Scientist: The target's only histidine sits on a loop at the edge of a mostly helical site. The protein is a phasin from Methylobacteriaceae, and our starting design is a 68-residue minibinder.

Target: MSVETLRQQGADACRAYFAELGDDFTELTAAGRGDMVMMALTARAITSASEAVGIHDAANMQTFAEGFVKQANAEIQVLRGKLLITPTLNRCRTL

Starting binder: VSVKELRKRKKGPGEVLMEVIKIDIDTLERVEKALKEEGEEEMAEYIRKVKEMAEENVEYLKKLRAAQ

A model of the two together, with the target as the first chain:
Amino acid sequence: MSVETLRQQGADACRAYFAELGDDFTELTAAGRGDMVMMALTARAITSASEAVGIHDAANMQTFAEGFVKQANAEIQVLRGKLLITPTLNRCRTL
Amino acid sequence: VSVKELRKRKKGPGEVLMEVIKIDIDTLERVEKALKEEGEEEMAEYIRKVKEMAEENVEYLKKLRAAQ
Repeated sequence: MSVETLRQQGADACRAYFAELGDDFTELTAAGRGDMVMMALTARAITSASEAVGIHDAANMQTFAEGFVKQANAEIQVLRGKLLITPTLNRCRTL
Repeated sequence: VSVKELRKRKKGPGEVLMEVIKIDIDTLERVEKALKEEGEEEMAEYIRKVKEMAEENVEYLKKLRAAQ
């Protein structure tokens, strides 16, 4: 399996994760906890990598996780852009 | 347990995320141990730090749910 294919698998896993939990990530980011979003994505990158290639294949896990994290940064930039242009997303609910 | 399965359970705000992070913490511990056994001490230390920060995330989410 090529390095590029494995990075793409990482990116695909990230998109799937964001599709499931993007609303939670948006809420945390709006509350000023973008640091928590990045750590959750980092932990998920490693978990997803281990499921894809196994915990004893450090080199391929790293390649997969790099693709995951690159996509995570892209998803976060899109999310932050939305928050900047929709200021009516307010501090309203419970926190 | 998969994210799709957790979503089917209709968890409250942040509960699905918290449960996924708990699963990831278990995996991070196994990855850390495997890296130590393979002599990858620097990478194992990085994984341990990620695990500790993920544990802090779980505690924050617990407090958020308790405030609801």

How do they fit together?

Colleague: All structures and binding outcomes here are computed, with no experiment behind them. Binder helix 2 runs from the target's F25 past R44 and T47 to that histidine, H56. Helix 3 lies along the target's M36, M39 and I46, while helix 1 reaches its E20. Each design mutates the template, the best binder so far.

Scientist: What happens with R7H, L17I, A34L and Y60E?

Colleague: Predicted affinity falls. Binder position 7 loses its salt bridge to target E20. I17 adds target L28, L34 adds H56, and E60 pairs with target R33, but these gains apparently don't compensate.

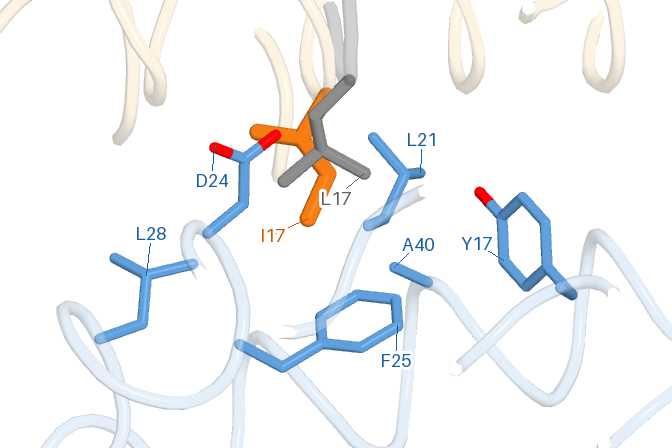
L17I near target L21, F25 and L28, with the old side chain gray, the new one orange and target residues blue. Here and below, any dashes link polar atoms that lie close in one sampled model; only those that persist from model to model count as bonds in the text.

Scientist: And I47N, V50P, L61M and A67V?

Colleague: Predicted affinity falls sharply, and the binder can't be placed reliably. Its I47 and V50 originally cover target I46, T42 and A43. Proline may disrupt helix 3 and asparagine removes a hydrophobic surface, though neither is tested alone.

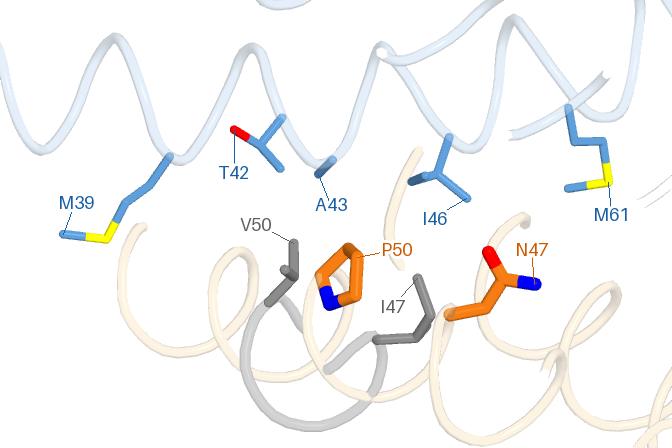
V50P and I47N near target T42, A43 and I46.

Scientist: What about V20P with L64I?

Colleague: Predicted affinity holds level. Valine rests against target Y17 and R44, which proline only grazes, so that contact seems dispensable. Binder position 64 stays off the interface, and the template stands.

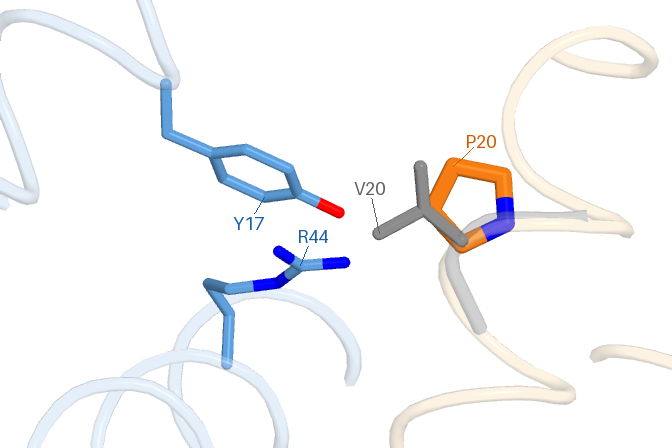
V20P beside target Y17 and R44.

Scientist: L28N and R30F?

Colleague: There's little change in predicted affinity. The binder's N28 keeps leucine's contacts with target A43 and I46 and adds hydrogen bonds to T47 and the A43 backbone, perhaps offsetting the cost of burying a polar group. F30 makes no lasting contact. Neither is kept.

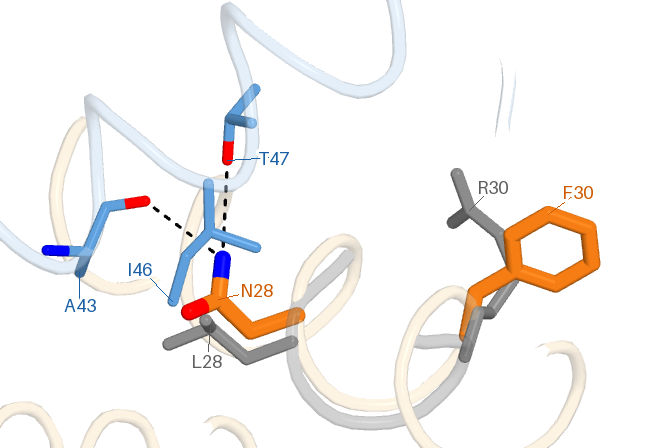
L28N and R30F with target A43, I46 and T47.

Scientist: How do M43F and N57D fare?

Colleague: Predicted affinity rises, and both enter the template. On binder helix 3, methionine only brushes target Q62, whereas phenylalanine lies against A58, M61 and Q62. Binder V31, L35 and E40 also gain contacts in that patch. D57 still touches target M36 but loses asparagine's backbone hydrogen bond. The ring looks the likelier contributor, though the pair arrives together.

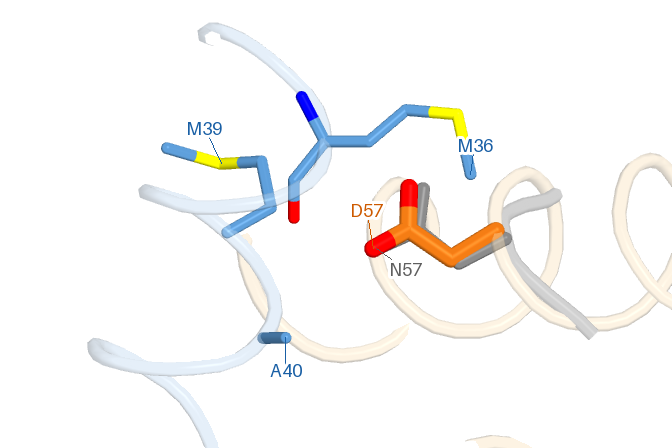
N57D near target M36, M39 and A40.

Scientist: Then T27K, A34V, K36E and A54S?

Colleague: Predicted affinity rises again, and all four carry forward. On helix 2, K27 keeps threonine's contact with target T47 and is long enough to form a salt bridge with E51. V34 extends alanine's contact from target I55 to H56. Binder E36 is off the interface and S54 only skims it. The charge pair and fuller loop coverage are plausible reasons.

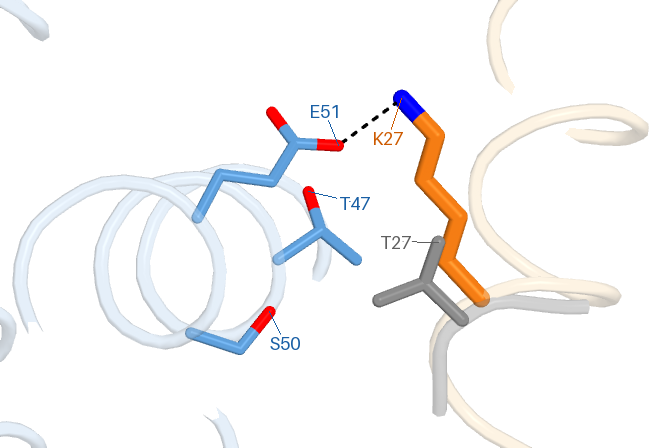
T27K beside target T47, S50 and E51.

Scientist: What do V31L and L61T do?

Colleague: They bring a steep fall in predicted affinity. Binder L31 trades target M61 for S50, and neighboring V34 loses the I55–H56 loop. The shorter T61 nearly lets go of target M36. Either disturbance could be responsible.

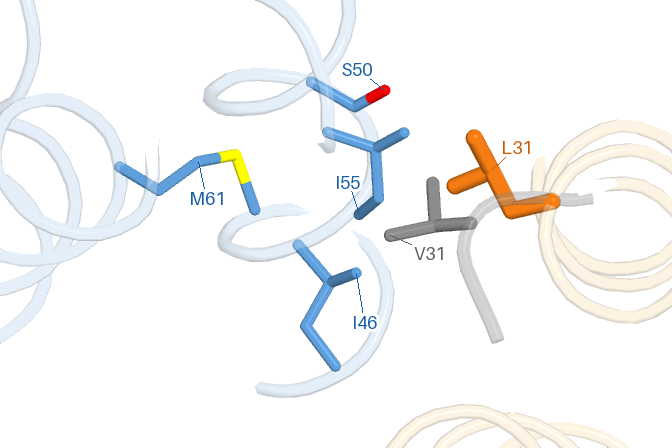
V31L among target I46, S50, I55 and M61.

Scientist: And R30A with L61K?

Colleague: Predicted affinity falls heavily, with no dependable binding arrangement. In the template, binder R30 merely brushes target I55, while L61 sits against M36. I suspect the charge replacing that leucine, but there are no trustworthy new contacts to check.

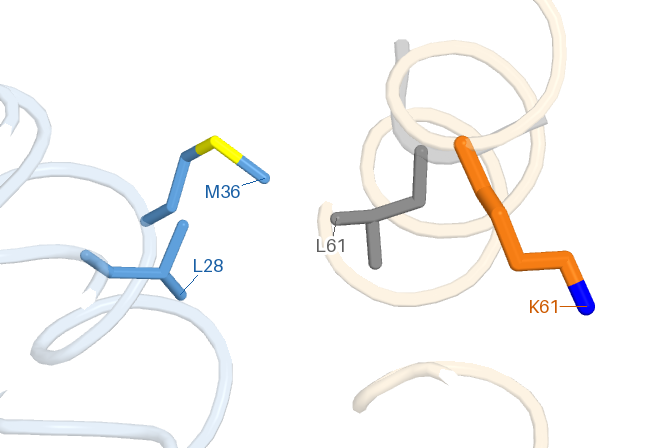
L61K laid onto the template's pose, near target L28 and M36.

Scientist: V3N and F43H?

Colleague: Predicted affinity is about the same, so the template stays. Binder N3 leaves target E20 and L21, and H43 leaves the A58–M61–Q62 patch. Small gains appear elsewhere, but the contacts don't really explain this, and it cautions against crediting phenylalanine alone for the earlier rise.

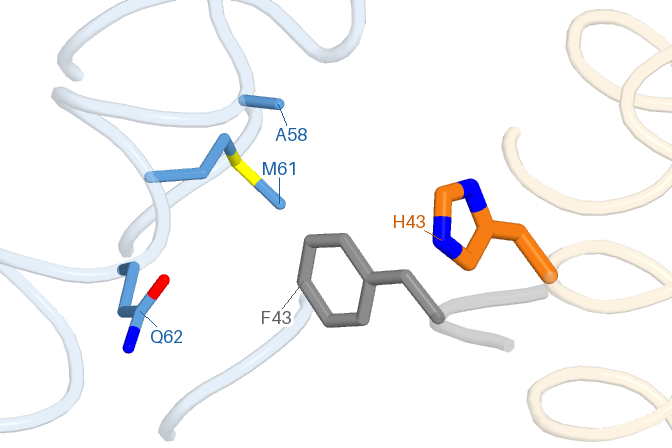
F43H near target A58, M61 and Q62.

Scientist: What about M18E and V31I?

Colleague: Predicted affinity hardly moves. Binder position 18 stays clear of the target. I31 keeps target I55 and swaps M61 for I46, T47 and S50, so wider contact brings no evident benefit.

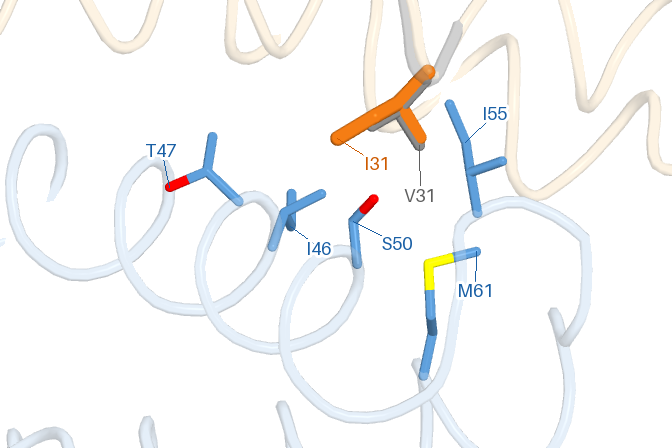
V31I among target I46, T47, S50, I55 and M61.

Scientist: Suppose we make R7L, V34H, I47M and V50H.

Colleague: The fall in predicted affinity is large. Binder L7 loses arginine's hydrogen bond to the target's E20 backbone and its salt bridge to target D24. H34 and M47 keep their predecessors' partners, while H50 shifts from target A43 to I46. A bulky polar ring may fit poorly where valine nestles.

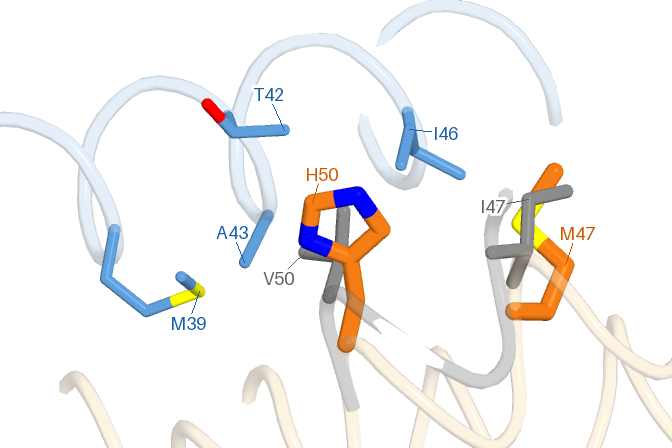
V50H and I47M near target M39, T42, A43 and I46.

Scientist: D24H, E38V, I47V and Y60R?

Colleague: Predicted affinity falls. Binder H24 hydrogen-bonds to target Y17 but gives up aspartate's salt bridge to R44 and hydrogen bond to T47. V38 loses glutamate's bond to target H56. V47 keeps target I46 and R60 pairs with target D35, yet the lost polar links probably matter more.

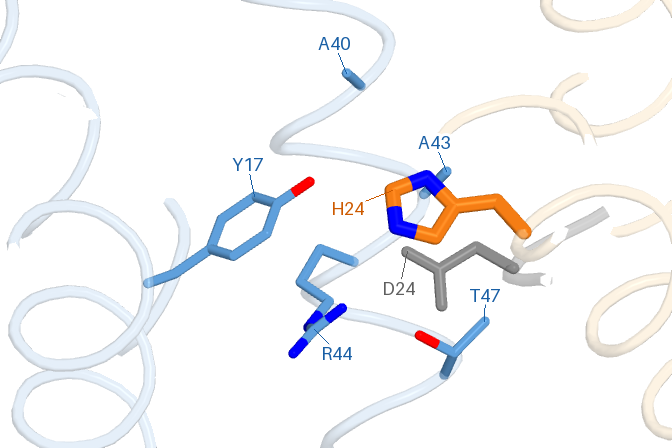
D24H near target Y17, R44 and T47.

Scientist: How about L28I, R30Y, E40D and D57E?

Colleague: Here predicted affinity falls. Binder L28 spans target A43, I46 and T47, but isoleucine retains only I46, perhaps because it branches closer to the backbone. Y30 settles against target I55 while binder V31 loses it. D40 keeps target A58, and E57 adds M39.

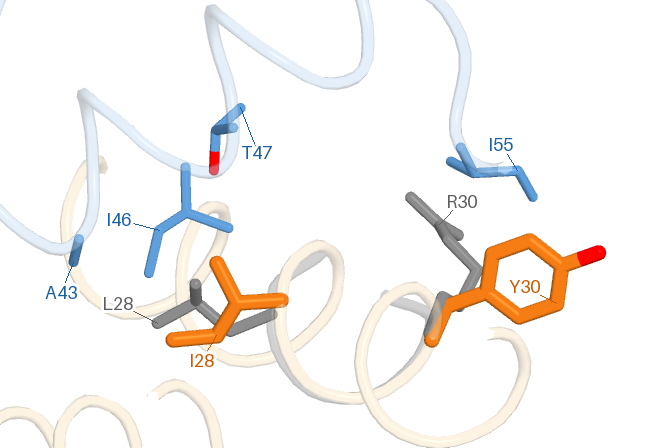
L28I and R30Y with target A43, I46, T47 and I55.

Scientist: V20K, E40Y, Y46F and D57Y?

Colleague: That combination lowers predicted affinity. Binder K20 trades target Y17 for a salt bridge with E20, while helix 1 loses contacts there, possibly through competition. F46 loses target I46, and Y40 keeps A58. Y57 adds target M39 and a hydrogen bond to D35, without rescuing the design.

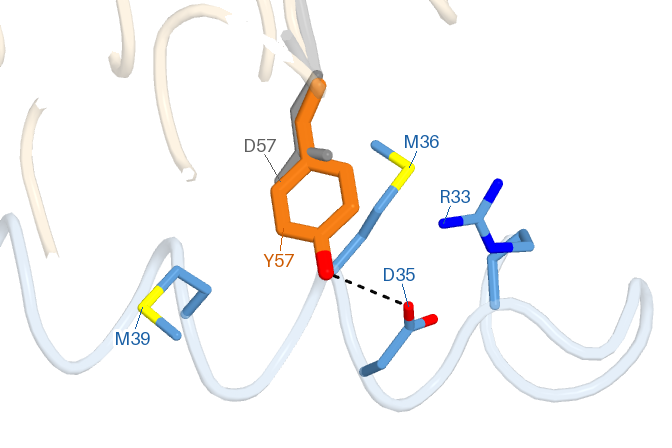
D57Y near target D35, M36 and M39.

Scientist: And V16I, E38A, F43M and D57N?

Colleague: Predicted affinity falls. Two of these restore starting residues: binder M43 leaves the patch around target M61, and N57 touches M36 without regaining its hydrogen bond. A38 can't hydrogen-bond to target H56, and I16 stays marginal. Weakened contact around the histidine is a possible cause.

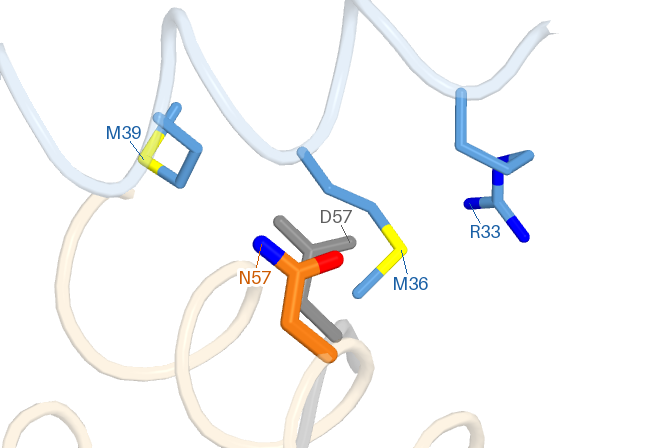
D57N near target R33, M36 and M39.

Scientist: What follows from V31T and L35M?

Colleague: No real shift in predicted affinity. Threonine, shaped like valine, keeps target I55 and M61. Methionine keeps leucine's contacts with target A58 and M61 and adds H56. Both seem tolerated, but neither is adopted.

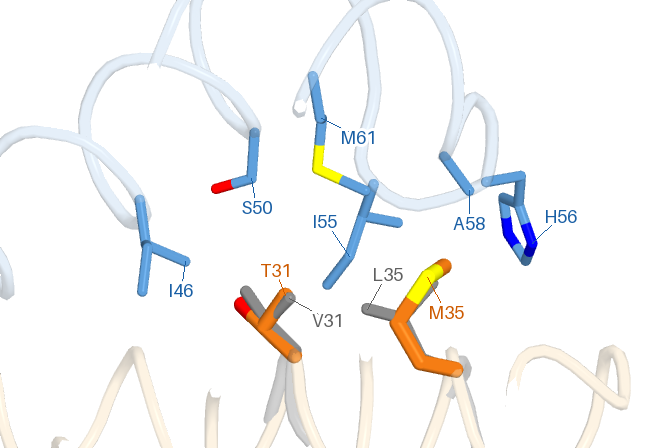
V31T and L35M near target I55, H56, A58 and M61.

Scientist: V31I with Y46K?

Colleague: Predicted affinity stays roughly where it is. Binder I31 adds target I46, T47 and S50, while K46 gives up tyrosine's contacts with target T42 and I46. The effects may cancel, or both may be small.

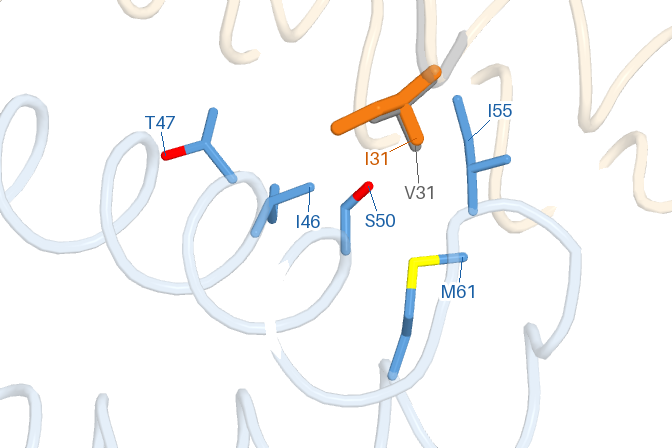
V31I beside target I46, T47, S50, I55 and M61.

Scientist: And E40T with S54E?

Colleague: Predicted affinity falls. The binder's loop residue 40 loses target A58. E54 presses against target M39 and A43, which serine only skims, and binder D24 loses its packing against R44. A larger, charged side chain may crowd this nonpolar patch.

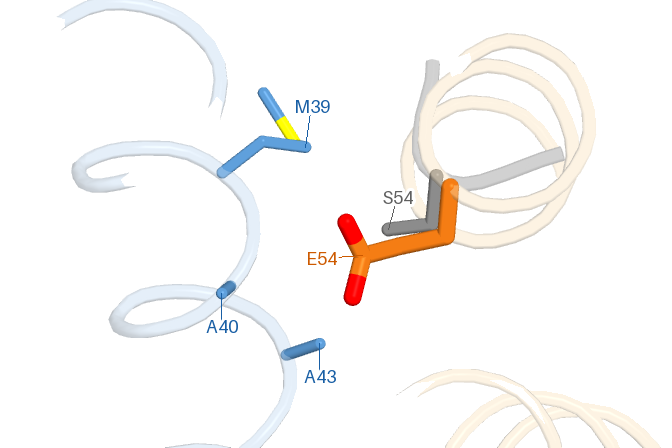
S54E near target M39, A40 and A43.

Scientist: Which design comes out best overall?

Colleague: The template carrying M43F, N57D, T27K, A34V, K36E and A54S. Its predicted affinity is far above the starting binder's, and its modelled interface is confident.

Final binder: VSVKELRKRKKGPGEVLMEVIKIDIDKLERVEKVLEEEGEEEFAEYIRKVKEMSEEDVEYLKKLRAAQ

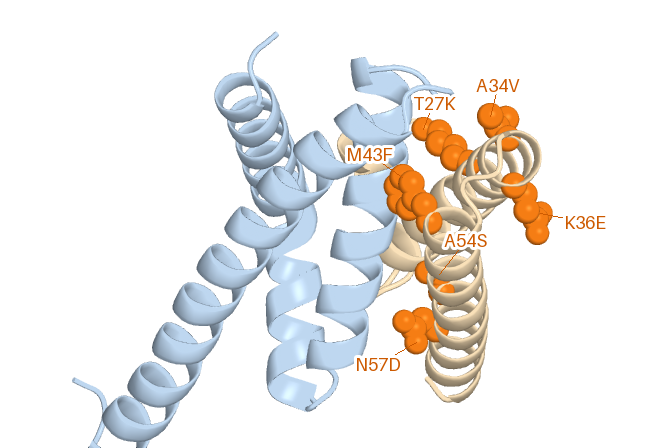
The final complex, with the target pale blue, the binder pale orange and side chains that differ from the start as orange spheres.

Scientist: So what does this target want from a binder?

Colleague: The predictions favor hydrophobic coverage with well-placed polar partners, although grouped mutations leave individual roles uncertain. On helix 2, they favor aspartate at 24 for target R44 and T47, lysine at 27 for E51, and glutamate at 38 for H56. Binder L28 covers target A43 and I46, while V31, V34 and L35 cover the stretch from I55 to M61. Position 31 also accepts isoleucine or threonine, both branched like valine.

On helix 3, they favor compact valine at 50 against target M39, T42 and A43, isoleucine at 47 against I46, and leucine at 61 against M36. Phenylalanine at 43 and aspartate at 57 help as a pair, though the ring appears replaceable. Helix 1's R7 supplies a charge partner for target E20 or D24.

The predictions argue against proline or histidine at binder position 50, glutamate at 54, replacing L61, and removing the polar links at 7, 24 and 38. New salt bridges or broader contact alone don't ensure higher predicted affinity when existing interactions are lost.